Mutating an antibody Fv against Synechococcus acyl carrier protein

The target is acyl carrier protein from Synechococcus sp.: MSQEILEKVRSIVAEQLSVDAAEVKPESNFQNDLGADSLDTVELVMALEEAFDIEIPDEAAEGIATVGDAVSYIQEKKG

The starting Fv, heavy and light: VH: EVQLVESGGGLVKPGGSLKLSCTASGFTFSSYSMSWVRQTPEKRLEWVAFIKFDGSVKYYPDTVKGRFTISRDNAENTLYLQMSSLKSEDTAIYYCARNLLRLPRYWGLGTTLTVSS VL: DIQMTQSPSSLSASLGGRVTITCKASQDIGRRVAWYQHKPGKGPRLLIHYASRLRPGIPSRFSGSGSGRDYSFSISNLEPEDVATYYCLQYNSGLSFGAGTKLELK

Co-folded model of the target and the binder:
């Protein structure tokens, strides 16, 4: 897992969900642990696409439940 | 190069039926939810249907519910809109759109439906 | 259904000027507002989401603001390519567009 990607994702997630970055861990679940609702997920996915210049299809977004899932997806798309 | 090409528009009398098609290319069609959005002669935009990427969930506004059916064939990369009991107020340019979750992001050029006696 | 009341219906403004378009929702929509630019012969282009967040590649002279039921969209330093019709869209519950604002240059 790229530490650079993880730290950038943590920063984005903390900002989008108004949580302390120290509380954002790879195992953290966006809904269950970080308080995201379904509309927060829309904005989070768009923020990740914008920050990493990647495309996250709706099907892939459904499989992104944790911070680690997001990092893994981004790492796969960046190479 | 996302491409969405609508077809099947035409002139239909009130009470008639018509099926629109949208052929998608340049992306993995089965991974994206899709919408139909129409533009009326008054230049208003109206969302008319949504379908999840796997076809399992469909939504419609009250104005078309029961008359319009959205469907998709992921093997043929094609989105459909079956319209029945057509009214003069259904006259519009119909756009196929690839969504970003709920937001229509990439739109086709549209196909025109005219409902007139 | 949530209704979006967009005003004005048309604008005429000078090159280099500023315009503001408003949308009022029939209920609180929690900043789930997008703004689209639509030019003839092309599909609509998403400019802004979440009331104020610009999509990548959209010039900073476009801006959005608002909360609750009341939202605004502004273009500063108007350029010829800004001639278009602009729409707000709420995505809090279903999708509802405003009636549109046609922008022309004097």
């Amino acid at each position: 897992m790229s530490q650079e990607i993880l730290e950038k994702v943590r920063s984005i997630v903390a900002e989008q969900l108004s949580v302390d970055a120290a509380e954002v861990k790879p195992e953290s679940n966006f809904q269950n642990d970080l308080g995201a609702d379904s509309l927060d997920t829309v904005e989070l996915v768009m923020a990740l696409e914008e920050a990493f210049d990647i495309e996250i299809p709706d099907e892939a977004a459904e499989g992104i439940a944790t911070v680690g899932d997001a990092v893994s997806y981004i790492q796969e798309k960046k190479g | 190069e996302v491409q969405l090409v609508e077809s099947g528009g035409g002139l239909v009398k009130p009470g008639g039926s018509l099926k629109l098609s949208c052929t998608a290319s340049g992306f993995t069609f089965s991974s994206y939810s899709m919408s139909w959005v129409r533009q009326t002669p008054e230049k208003r935009l109206e969302w008319v249907a949504f379908i999840k990427f796997d076809g399992s969930v469909k939504y419609y506004p009250d104005t078309v519910k029961g008359r319009f059916t959205i469907s998709r064939d992921n093997a043929e990369n094609t989105l459909y809109l079956q319209m029945s009991s057509l009214k003069s107020e259904d006259t519009a340019i119909y756009y196929c759109a690839r969504n970003l979750l709920r937001l229509p992001r990439y739109w086709g050029l549209g196909t025109t439906l005219t409902v007139s006696s | 259904d949530i209704q979006m009341t967009q005003s004005p219906s048309s604008l005429s403004a000078s090159l280099g000027g500023r315009v503001t378009i408003t949308c009022k929702a029939s209920q609180d929509i929690g900043r789930r507002v997008a703004w689209y630019q639509h030019k003839p012969g092309k599909g609509p282009r998403l400019l802004i989401h979440y009331a104020s967040r610009l999509r990548p590649g959209i010039p900073s002279r476009f801006s959005g603001s608002g909360s609750g039921r009341d939202y605004s969209f502004s273009i500063s330093n108007l350029e010829p390519e800004d001639v278009a019709t602009y729409y707000c869209l709420q995505y809090n519950s279903g999708l509802s567009f405003g009636a549109g604002t046609k922008l022309e240059l004097k």

The site is an acidic, largely helical surface. Target L39, V42, V45 and M46 form a hydrophobic patch, surrounded by carboxylates including E43, E49, E50, E55, D58 and E62. Numbering is sequential along each chain. Antibody residues are labelled heavy or light, and unlabelled residues are the target's.

All structures and binding changes here are computed, and none is measured in the lab. Each design is compared with the parent, meaning the best design so far.

We begin with light P56→L in CDR-L2, where the proline rests against E50. Predicted binding stays put, and the parent is kept. The leucine only grazes E50 and D53, so its extra bulk probably finds little to grip.

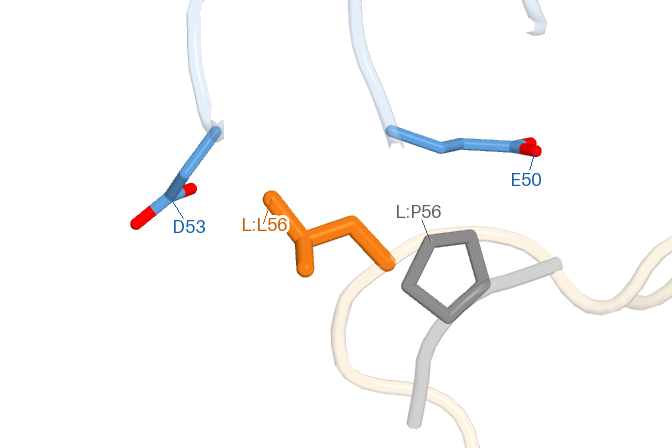
Light P56→L near target E50 and D53, with the old side chain gray, the new one orange and target residues blue. These views use one predicted model apiece and draw its polar contacts as dashes; only those that persist from model to model count as bonds in the text.

Heavy S33→H changes a CDR-H1 serine that hydrogen bonds to D58 through both backbone and side chain. The change seems to help predicted binding, and this becomes the parent. Histidine keeps the backbone bond and lies against D58, suggesting that the ring's broader contact outweighs the lost hydroxyl bond.

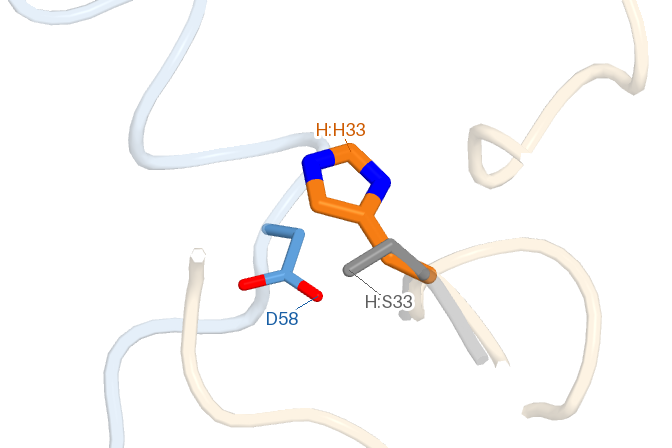
Heavy S33→H beside target D58.

Nearby, heavy S31→N replaces a serine that makes backbone-to-backbone hydrogen bonds with D58 and E59, plus a side-chain bond to E59. The computed verdict is unfavorable, so serine stays. Asparagine preserves the backbone pairing and leans on E59 without the side-chain bond. These contacts alone don't establish why it does worse.

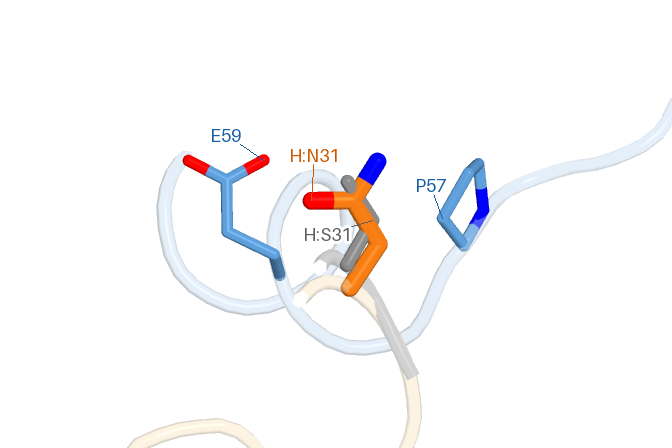
Heavy S31→N with target P57 and E59.

In CDR-H2, heavy K52→R alters the salt bridge partner of E62. Predicted binding goes down, and the mutation is dropped. Arginine still makes the bridge, so the contacts offer no explanation, though its bulkier head may fit less comfortably.

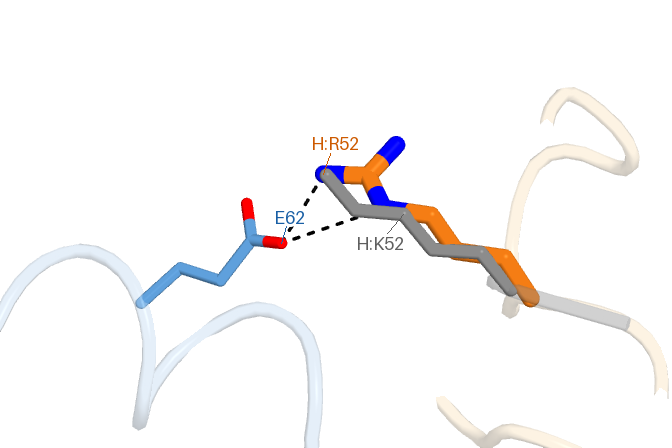
Heavy K52→R beside target E62.

Heavy S31→K returns to the serine bonded to D58 and E59. This seems to do nothing in the prediction, and the parent stands. Lysine keeps the backbone pairing and lies along P57 and E59 without forming a salt bridge. An acidic neighbor does not guarantee that an added positive charge finds a partner.

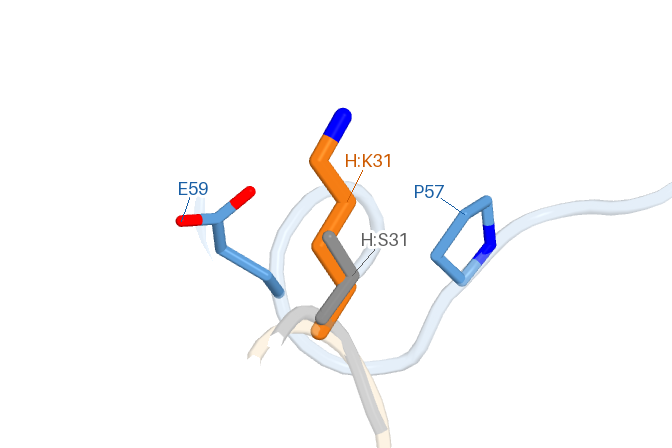
Heavy S31→K with target P57 and E59.

Heavy R105→S shortens a CDR-H3 arginine that pairs with E55 in the current parent. The predicted verdict is neutral, so arginine is retained. Serine has no lasting target contact, while heavy L101 gains packing against D58. The bridge looks dispensable, perhaps because heavy R98 also pairs with E55.

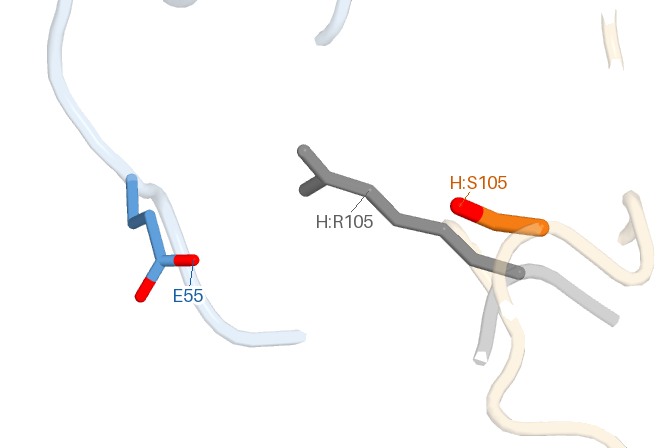
Heavy R105→S near target E55.

Heavy R98→F replaces that other E55 partner, at the base of CDR-H3. Modelled binding goes down sharply, and the design is discarded. Phenylalanine makes no stable contact with the target and cannot balance a carboxylate. The two arginines seem to matter very unequally, although the ring might also disturb the loop.

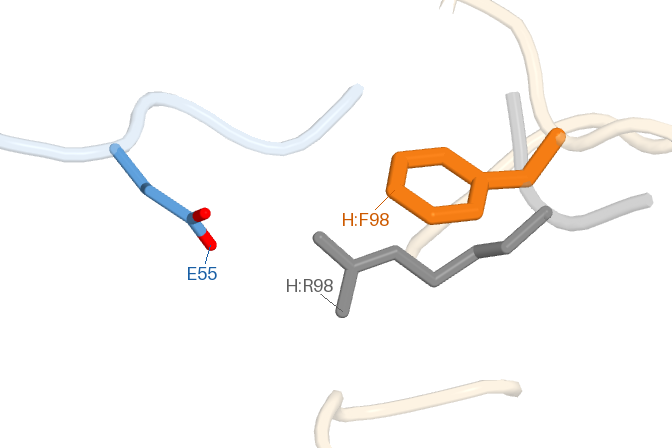
Heavy R98→F near target E55.

In CDR-L1, light R32→Y swaps an arginine that touches L39 and forms a salt bridge with D40. The change is predicted to help and is carried forward. Tyrosine sits against L39 and E43. Light R53 also gains a salt bridge to E43, while light Y91 loses its packing there. An aromatic face plausibly suits this edge of the hydrophobic patch, though the neighboring shifts may contribute.

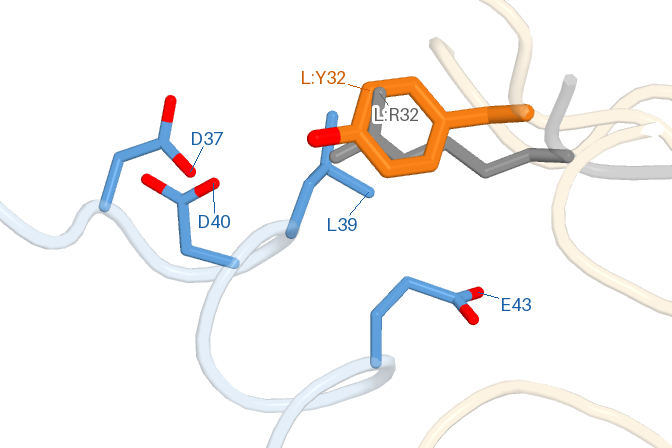
Light R32→Y with target D37, L39, D40 and E43.

Heavy L101→W enlarges a CDR-H3 leucine that contacts T41, V42 and V45 and bonds to D58 through its backbone. The modelled verdict is unfavorable, so the parent is unchanged. Tryptophan keeps that bond but packs against V42 and A61. Light Y32 gains a hydrogen bond to D40 and light Y91 regains packing on E43, but heavy R102 loses S38 and L39. The large ring probably displaces part of the loop.

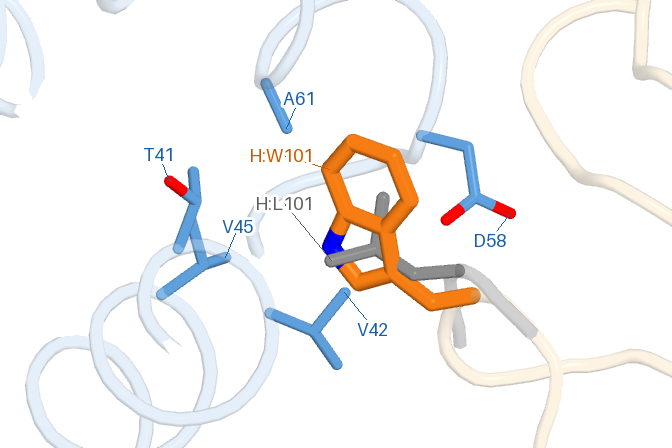
Heavy L101→W among target T41, V42, V45, D58 and A61.

Heavy S31→G removes the side chain that bonds to E59. Computed binding stays where it is, and serine is kept. The backbone pairing with D58 and E59 survives, and heavy L101 picks up contact with D58. The main chain apparently does the work here, so losing the hydroxyl cannot by itself explain the asparagine result.

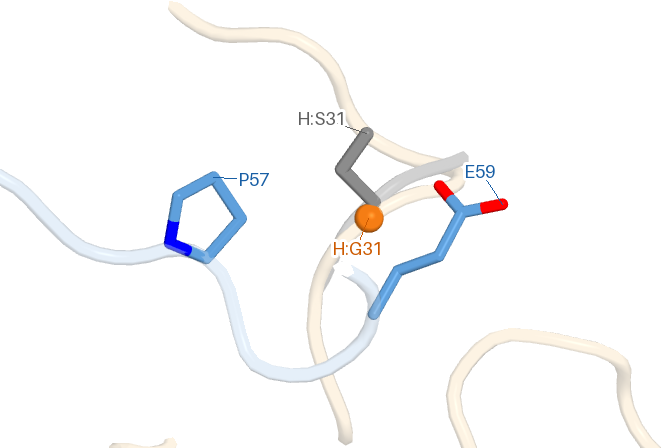
Heavy S31→G with target P57 and E59.

In CDR-L3, light Y91→W replaces a tyrosine that hydrogen bonds to E43. This seems to hurt badly in the model and is not kept. Tryptophan contacts V42 and M46 instead, and light Y32 gains a bond to the L39 backbone. However, heavy R102 loses S38 and L39, and heavy L103 loses M46. The likely cost is both the missing E43 bond and crowding of CDR-H3.

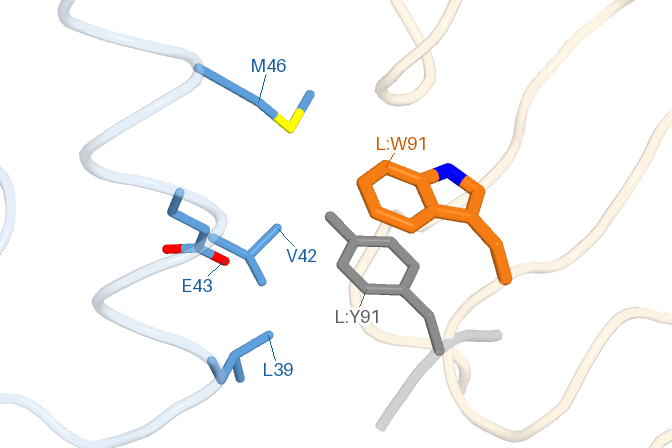
Light Y91→W with target L39, V42, E43 and M46.

Heavy L101→H revisits the leucine on T41, V42 and V45, with its backbone bond to D58. The predicted verdict is favorable, making this the new parent. Histidine packs against V45, M46 and E49 and hydrogen bonds to E49 and D58. Heavy Y32 gains packing on E55 and heavy R102 on V42, while heavy L103 loses M46 and heavy R105 loses a bridge it had been making to E49. A compact polar ring can probably serve both the hydrophobic patch and its acidic border better than leucine or tryptophan can.

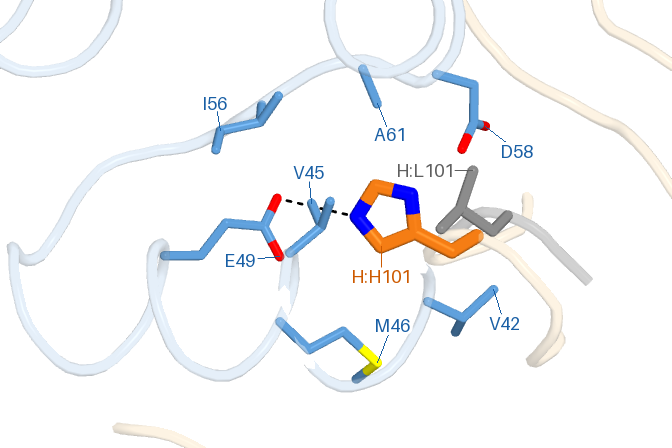
Heavy L101→H among target V42, V45, M46, E49, I56, D58 and A61.

Light R55→G removes the CDR-L2 salt bridge to E50. Predicted binding falls steeply, so arginine stays. Glycine holds no target contact, and light H49 and light P56 both lose E50 too. Heavy H101 gains a backbone bond to D58, which does not compensate. The arginine probably organizes this whole cluster, and glycine may also loosen the loop.

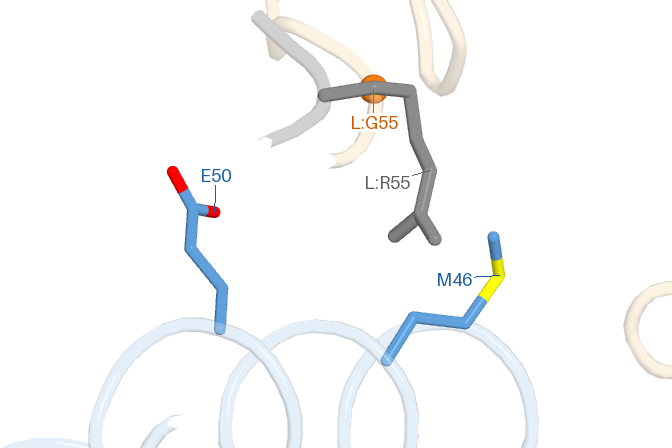
Light R55→G near target M46 and E50.

Light Y32→F takes the hydroxyl off the ring lying against L39 and E43. The change seems to do nothing to computed binding, and tyrosine is retained. Phenylalanine makes the same contacts, which suggests that the ring is what counts.

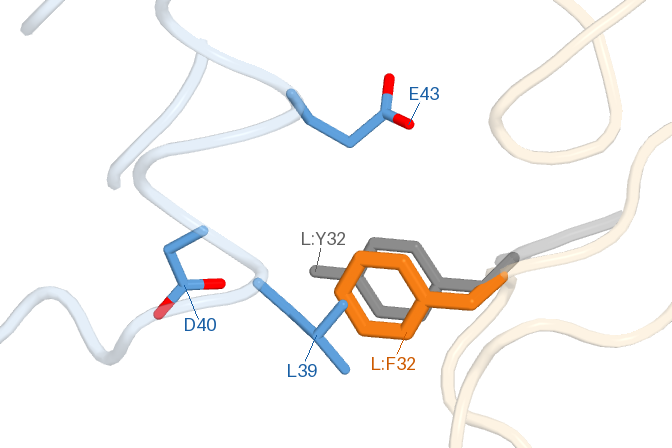
Light Y32→F with target L39, D40 and E43.

Heavy Y32→K replaces a CDR-H1 tyrosine that hydrogen bonds to E55 and packs against E55 and P57. The predicted verdict is strongly unfavorable, and the parent stands. The model cannot place this variant reliably, so its contacts are unknown. One possibility is that a flexible lysine cannot replace the ring's support of P57, despite its complementary charge.

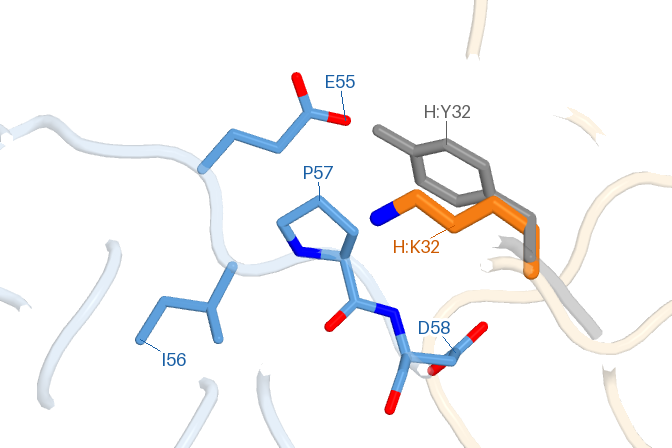
Heavy Y32→K laid onto the parent's pose, with target E55, I56, P57 and D58.

The best design overall is heavy S33→H + heavy L101→H + light R32→Y. It is predicted to bind far better than the start, with a confidently modelled interface.

Its sequence is: VH: EVQLVESGGGLVKPGGSLKLSCTASGFTFSSYHMSWVRQTPEKRLEWVAFIKFDGSVKYYPDTVKGRFTISRDNAENTLYLQMSSLKSEDTAIYYCARNLHRLPRYWGLGTTLTVSS VL: DIQMTQSPSSLSASLGGRVTITCKASQDIGRYVAWYQHKPGKGPRLLIHYASRLRPGIPSRFSGSGSGRDYSFSISNLEPEDVATYYCLQYNSGLSFGAGTKLELK

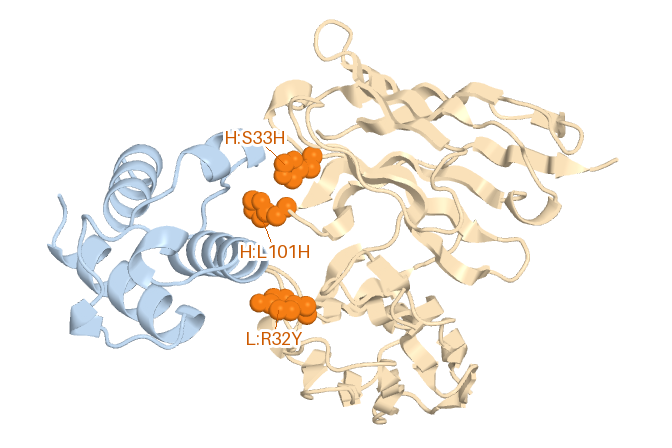
The whole final complex, with the target pale blue, the Fv pale orange and side chains that differ from the start as orange spheres.

For this target, the predictions favor a few well-placed charges: arginine at heavy 98 for E55, arginine at light 55 for E50, and lysine over arginine at heavy 52 for E62. They also favor rings matched to their surroundings. That means histidine at heavy 33 against D58, histidine at heavy 101 between the hydrophobic patch and E49 and D58, and tyrosine or phenylalanine at light 32 over L39. Tyrosine is best kept at heavy 32 for E55 and P57, and at light 91 for E43.

Heavy 31 appears to contribute mainly its backbone, tolerating glycine and lysine but doing worse with asparagine. Serine at heavy 105 and leucine at light 56 make little predicted difference. The models argue against tryptophan at heavy 101 or light 91, against removing the anchoring arginines, and against assuming that more positive charge improves binding to an acidic surface.